# Mutating a nanobody against a bacterial Rrf2 family regulator

The starting design was a 118-residue nanobody modelled against a bacterial Rrf2 family transcriptional regulator, on a patch made largely of loops and strands.

Target: MSNIIKISEAASMAIHAMVFLAGESGRIVPSREIATTLRSSEAHLSKVMQRLAKAGLVSSMRGPKGGFVLKRSAREISLLEVYEAIEGRLEETKCLLGQPICHGGRCIFGDLLKQVDQQTREYLSRNMLSDLVSVFEG

Starting nanobody: QVQLQESGGGLVQPGGSLRLSCAASGSTSRISLMGWYRQVPGKERELVATILSDGTPQFADSARGRFTISRGNAKNTVYLQMNNLKPEDTAVYYCWSETAGYDGPETWGQGTQVTVSS

The two are predicted to dock like this:
């Protein structure tokens, strides 16, 4: 589903998984439990977690249950870093049509797209995983 | 290149305690995780505990409440304190580390035997 805010299903899952792992500090969390908590298939979760592991944010653990742990401190991982591990660098949206048809003076949306992108980047960069762990506490 | 050396294994009675040590040498500044796995003959290695560079521990369910993991002053040594040991804790314990970054390579120690038997 396409939105002005550029957070895909995969990026959203990655962010939620990382915050969940940060809140479960002190234990190794099996992949099945993460998938159940996020209401996602294990197959889809596995793909997302693989990208996070490649980015050096989590480590996949050996053993009968498998599982994941954080590879860096939850205090040092921003939501932006998790987003960019999935989507690549967050960049400003120039035009929703892909190729501008405007005459170069004013966009129909004014500064809306720029403001949304700026606020999105600011929010994601200011929030560390450790700041958000209470979300899953209830 | 990272090299890991374990020590502290041995024979202990049920309910007893052991402290395993792992000293890392070589290119240790890149280590992001250190920890301990164990292996019972005929089974796959299983994770026991890890510790982040900031000292944050993470435990397998089997280790929670009985084991603690810590770093030494220089952060190149990791300790596993094992309390209230049970016969099912009998295994070869391997120190393990993983370096930061993409596909950060892992390193294994030689292993140290822990035997819990009356």
């Amino acid at each position: 589903m396409s939105n002005i805010i550029k957070i895909s299903e995969a990026a959203s899952m990655a962010i939620h998984a990382m915050v969940f792992l940060a809140g479960e500090s002190g234990r190794i969390v099996p992949s099945r439990e993460i998938a159940t908590t996020l209401r996602s298939s294990e197959a889809h979760l596995s793909k997302v977690m693989q990208r996070l592991a490649k980015a050096g944010l989590v480590s996949s653990m050996r053993g009968p249950k498998g599982g994941f742990v954080l590879k860096r401190s939850a205090r040092e991982i921003s939501l932006l870093e998790v987003y960019e591990a999935i989507e690549g660098r967050l960049e400003e949206t120039k035009c929703l049509l892909g190729q501008p048809i405007c005459h170069g003076g004013r966009c129909i949306f004014g500064d809306l797209l720029k403001q949304v992108d700026q606020q999105t980047r600011e929010y994601l960069s200011r929030n560390m995983l450790s700041d958000l762990v209470s979300v899953f506490e209830g | 290149q990272v090299q890991l050396q374990e020590s502290g294994g041995g024979l202990v009675q049920p309910g007893g305690s052991l402290r395993l040590s792992c000293a890392a040498s070589g290119s240790t500044s890149r280590i992001s995780l250190m920890g301990w796995y164990r292996q019972v003959p005929g089974k796959e290695r299983e994770l026991v505990a890890t510790i982040l560079s900031d000292g944050t521990p993470q435990f397998a369910d089997s280790a929670r409440g009985r084991f603690t993991i810590s770093r030494g002053n220089a952060k190149n040594t990791v300790y596993l304190q094992m309390n209230n040991l049970k016969p099912e804790d009998t295994a070869v314990y391997y120190c393990w580390s993983e370096t930061a970054g993409y596909d950060g390579p892992e390193t294994w120690g030689q292993g140290t035997q822990v035997t819990v038997s009356s």

Numbering runs sequentially along each chain rather than by an antibody scheme. Every structure and every effect on binding was computed, not measured.

Binder S32, L33, L52, E98 and T99 surrounded target K71, while binder Y37, E106 and W108 met target R62. In CDR2, F59 formed backbone hydrogen bonds with target G26 and I28. This design was the first reference, the running best from which each variant was made.

## Variant 1: D54F, E98D, E106H

Predicted binding was far weaker with D54F, E98D and E106H, and the nanobody could not be placed reliably. The original side chains had formed salt bridges with target R75, K71 and R62, respectively. Removing two negative charges and shortening the third side chain probably suited this basic surface poorly.

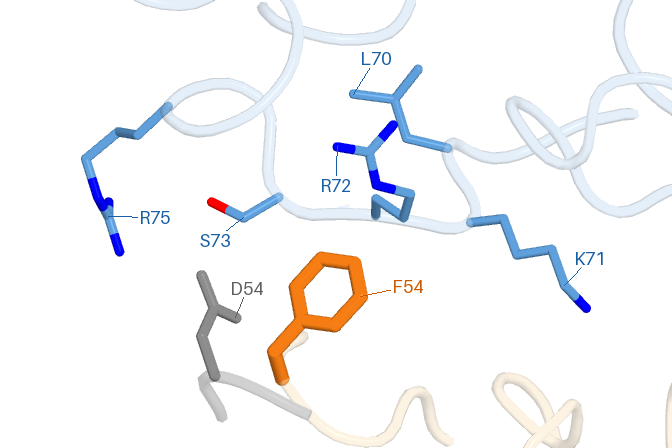
D54F near target S73 and R75, with the old side chain gray, the new one orange and target residues blue. These views use one predicted model apiece and draw its polar contacts as dashes; only those that persist from model to model count as bonds in the text.

## Variant 2: L33E, D54N

L33E with D54N made predicted binding far weaker, leaving no dependable pose. Binder L33 had rested against target K71, and glutamate offered charge in place of that hydrophobic surface. Asparagine could not reproduce the salt bridge from D54 to target R75. Either change may have been responsible.

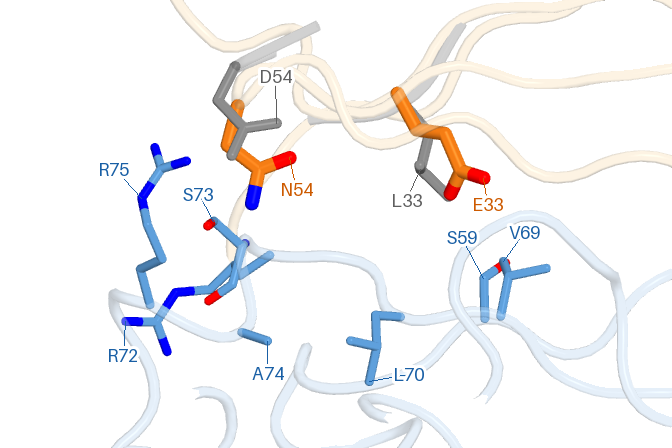
L33E and D54N overlaid on the earlier pose, near target V69, S73 and R75.

## Variant 3: L33Y, L52W

The pair L33Y and L52W gave much weaker predicted binding. Both leucines had touched target K71, and L52 also met target R72. The aromatic rings may have crowded this area, but the pose was too uncertain to tell.

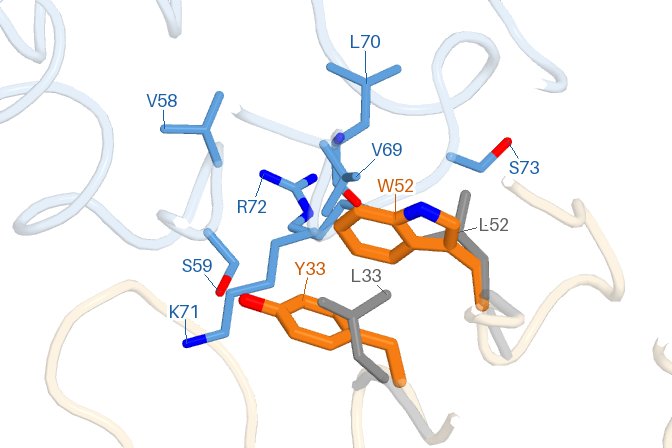
L33Y and L52W on the earlier pose, beside target V69, K71 and R72.

## Variant 4: S32H, Q58P

With S32H and Q58P, modelled binding was far weaker and no clear arrangement emerged. Binder S32 had contacted target K71, while Q58 lay against target V69 and hydrogen-bonded to the target's L70 backbone. Proline lacks glutamine's amide and might also have distorted the neighbouring backbone pairing.

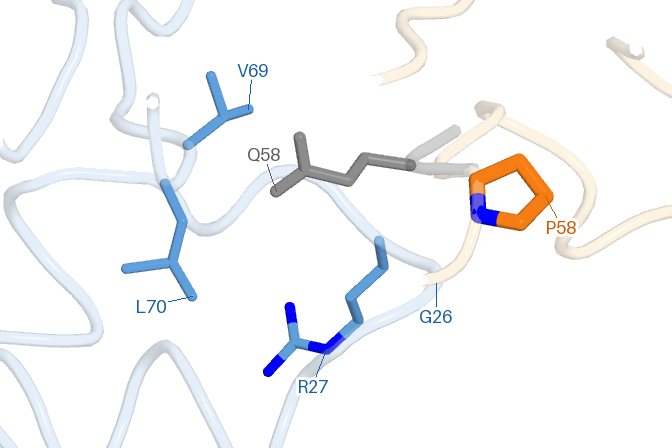
Q58P on the earlier pose, near target G26, R27, V69 and L70.

## Variant 5: L33E, G101R, Y102F

Combining L33E, G101R and Y102F weakened predicted binding sharply. Binder L33 had met target K71, G101 had grazed target G56 and K71, and Y102 had leaned on target K54 and A55. An arginine near that central lysine could be repelled, although no trustworthy pose was available to separate the effects.

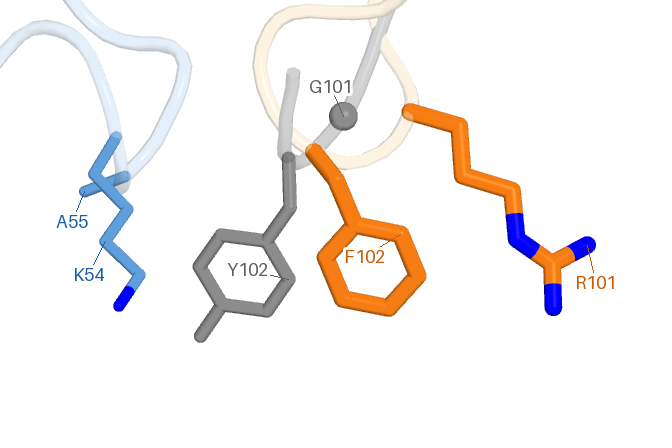
G101R and Y102F on the earlier pose, by target K54 and A55.

## Variant 6: S32Q, T99Q

S32Q and T99Q left predicted binding essentially unchanged, so the starting design remained the reference. Binder Q32 still touched target K71, and Q99 kept the hydrogen bond to it. That bond used the binder's backbone, which may explain why a different side chain was tolerated.

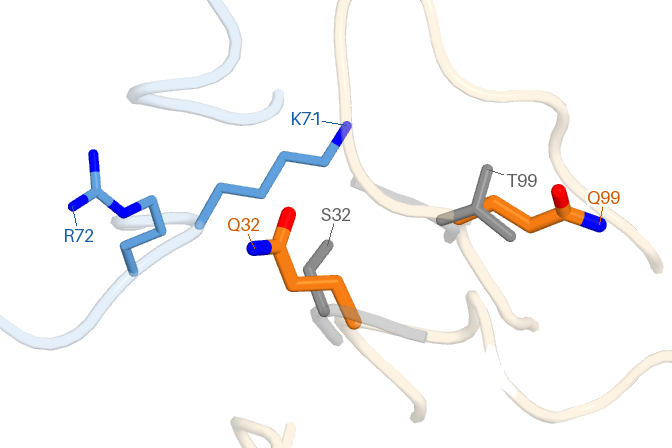
S32Q and T99Q beside target K71 and R72.

## Variant 7: F59V, Y102P

Predicted binding became stronger with F59V and Y102P, and this variant became the reference. Binder V59 kept the backbone bonds to target G26 and I28, while P102 only brushed target K54, A55 and G56. Elsewhere, binder D61 gained a salt bridge with target R27, and the binder's G101 backbone bonded to target K71. Proline may have shaped CDR3 favourably, but neither mutation was tested alone.

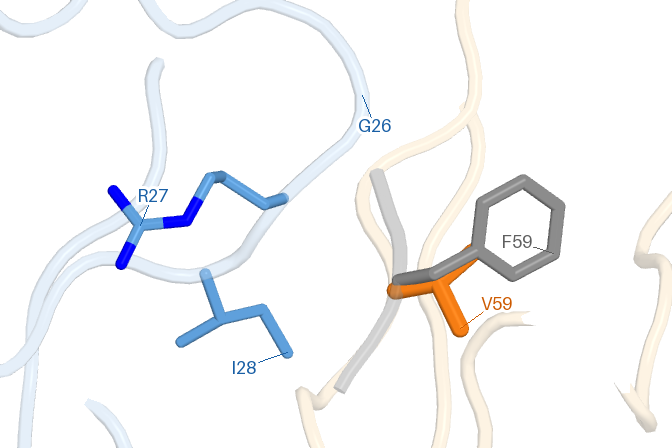
F59V alongside target G26, R27 and I28.

## Variant 8: Q58L, E98D

Q58L and E98D produced weaker predicted binding and were not kept. Binder D98 preserved the glutamate's contacts, but position 58 left target V69 and L70 for I28. Binder V59 lost its backbone bonds and D61 its salt bridge, which apparently outweighed a new bond from binder Y37 to the target's R62 backbone.

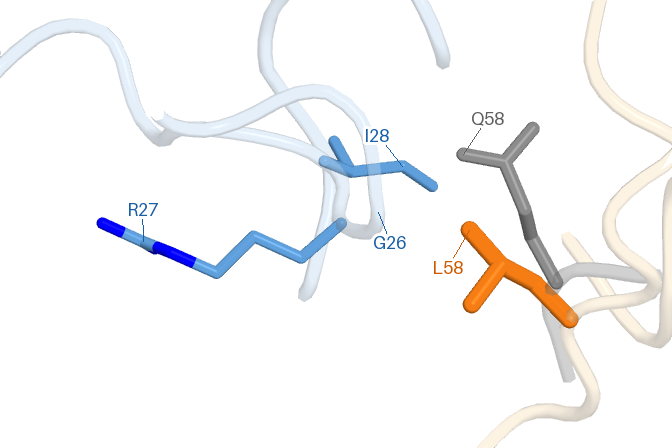
Q58L near target G26, R27 and I28, with the old binder laid onto the new pose.

## Variant 9: L52E, V59F

L52E and the reversion V59F made computed binding far weaker, with no reliable placement. Phenylalanine had already supported the backbone pairing in the starting design. Suspicion therefore fell on L52E, which put a charged group where leucine had lain against target K71 and R72.

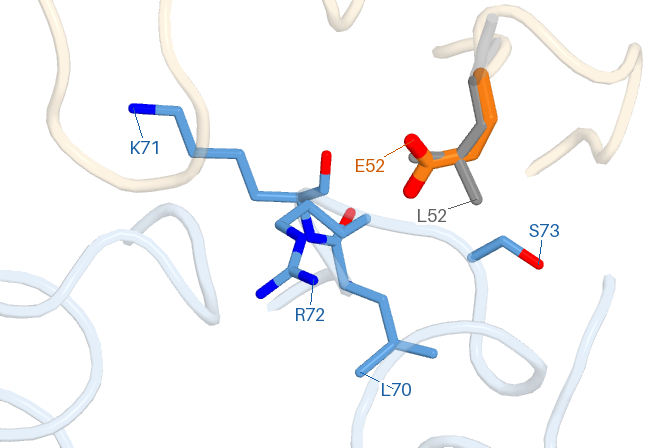
L52E on the earlier pose, next to target K71 and R72.

## Variant 10: L52S, E106F

Much weaker predicted binding followed L52S and E106F, and the pose was unresolved. Serine offered less surface to target K71 and R72, and phenylalanine could not replace the salt bridge to target R62. Both losses plausibly contributed.

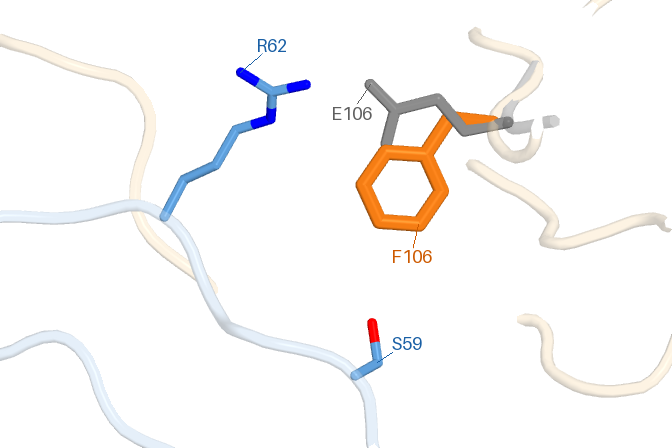
E106F on the earlier pose, near target S59 and R62.

## Variant 11: S32A, P57A, Q58L

S32A, P57A and Q58L together strengthened predicted binding, and all were carried forward. Binder L58 gave up the bond to target L70 but nestled among target G26, R27, I28 and V69. Binder A32 only skimmed target K71, binder L52 drew away from it, and position 57 lost a backbone bond to target G26. In return, binder L33 reached target V69, D54 settled against target S73, and Y37 bonded to the target's R62 backbone. Since Q58L had also appeared in variant 8, its effect probably depended on the accompanying mutations.

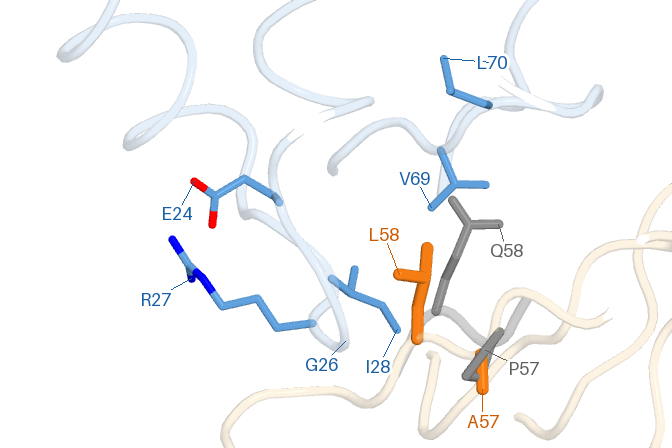
P57A and Q58L among target G26, R27, I28 and V69.

## Variant 12: G55D, V59F, E98D

Against the new reference, G55D, V59F and E98D gave far weaker predicted binding. Binder position 55 had no consistent target contact before or after, and D98 retained the contacts with target S59 and K71. However, binder F59 lost the backbone pairing, and D61 lost its bridge to target R27. Replacing glycine may have reshaped CDR2, though the contacts did not identify the cause.

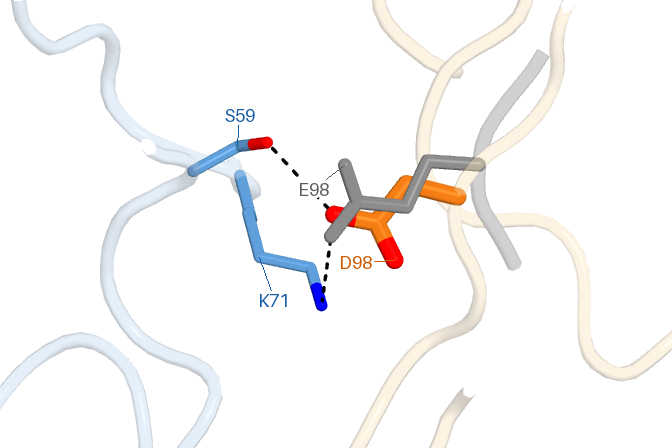
E98D with target S59 and K71.

## Variant 13: A57Y, P102N

Binding was predicted to be weaker with A57Y and P102N. Despite its size, binder Y57 hardly reached target G26, while position 102 shifted from target A55 to K54. Binder L52 regained target K71, and R64 bonded to the target's G26 backbone. The losses probably mattered more: binder V59's bond to target I28, D61's salt bridge and D54's close fit against target S73.

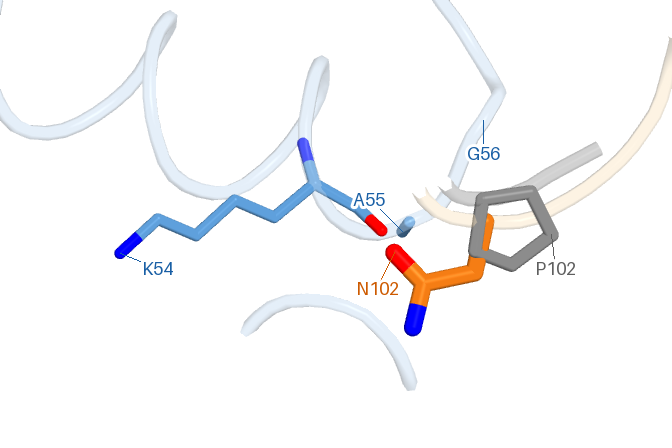
P102N beside target K54, A55 and G56.

## Variant 14: L58Y, V59F

L58Y with V59F yielded stronger predicted binding and became the reference. Binder Y58 lay against target R27 and V69, where a ring could suit both the flat arginine group and the hydrophobic valine, though it gave up target G26 and I28. Binder F59 held the backbone bonds to those two residues, and L52 regained target K71. The salt bridge from binder D61 disappeared, suggesting it was dispensable.

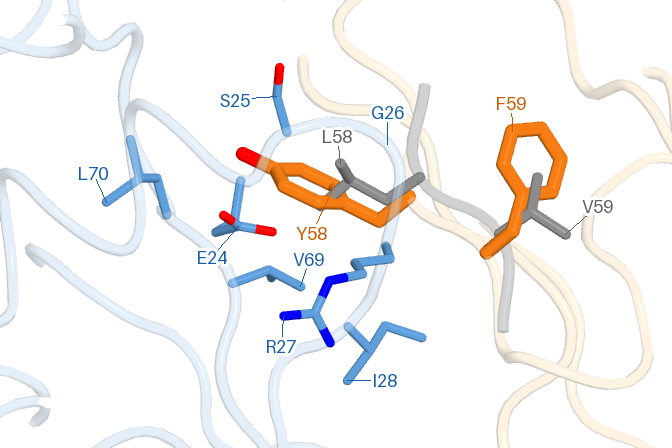
L58Y and V59F near target G26, R27, I28 and V69.

## Variant 15: F59T, E106Y

F59T and E106Y left predicted binding far weaker and the placement uncertain. Tyrosine removed the charge that had paired with target R62. Threonine could in principle keep the backbone bonds, as valine had, so E106Y seemed the likelier cause.

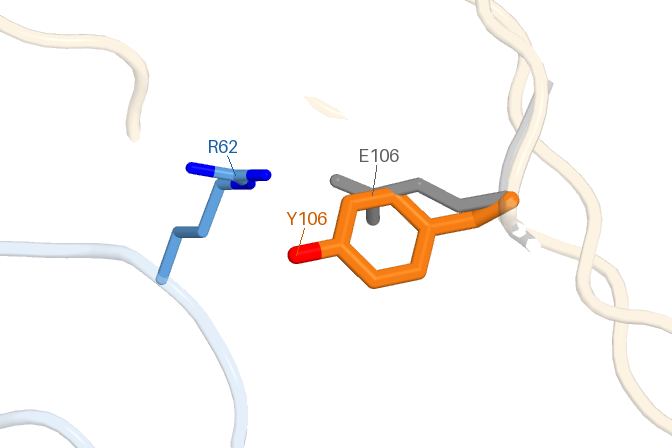
E106Y on the earlier pose, next to target R62.

## Variant 16: R30S, Y58L

Modelled binding weakened with R30S and Y58L, and the reference stood. Binder position 30 made no lasting target contact in either form. L58 touched target G26 and I28 again, but binder L52 lost target K71, and A57 lost the backbone bond to target G26 seen in the reference. Tyrosine may have positioned CDR2 better than leucine did.

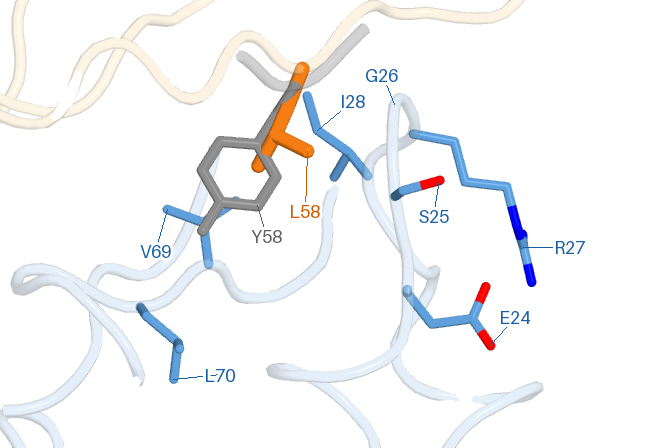
Y58L among target G26, R27, I28 and V69.

## The final design

Variant 14 was the best overall, differing from the start by S32A, P57A, Q58Y and Y102P. Its predicted binding was far stronger than the starting design's, and its interface was modelled with confidence.

Final nanobody: QVQLQESGGGLVQPGGSLRLSCAASGSTSRIALMGWYRQVPGKERELVATILSDGTAYFADSARGRFTISRGNAKNTVYLQMNNLKPEDTAVYYCWSETAGPDGPETWGQGTQVTVSS

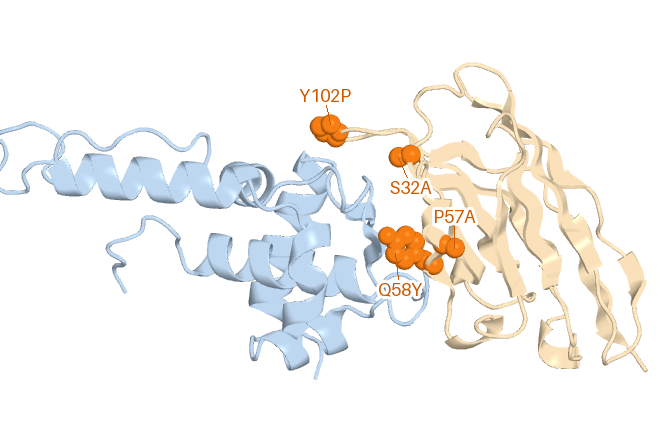
The final complex, with the target pale blue, the binder pale orange and side chains that differ from the start as orange spheres.

## What the predictions favoured

The predictions favoured acidic binder residues facing this basic patch: E98 at target K71, E106 at target R62, and D54 hydrogen-bonding to target S73. Around them, binder leucines 33, 47 and 52 supplied hydrophobic contact, with aromatic Y37 and W108 at target R62 and W96 at target M61.

They also favoured a CDR2 backbone paired with target G26 and I28. Binder position 59 could pair as phenylalanine or valine, depending on its neighbours, and position 58 did best as tyrosine. Alanines at 32 and 57 and proline at 102 accompanied gains, though none was tested alone.

The changes to avoid, judging from combined mutations, were those that loosened this pairing, removed the charge at binder 54 or 106, or replaced leucine 33 or 52 with a polar or bulky aromatic side chain.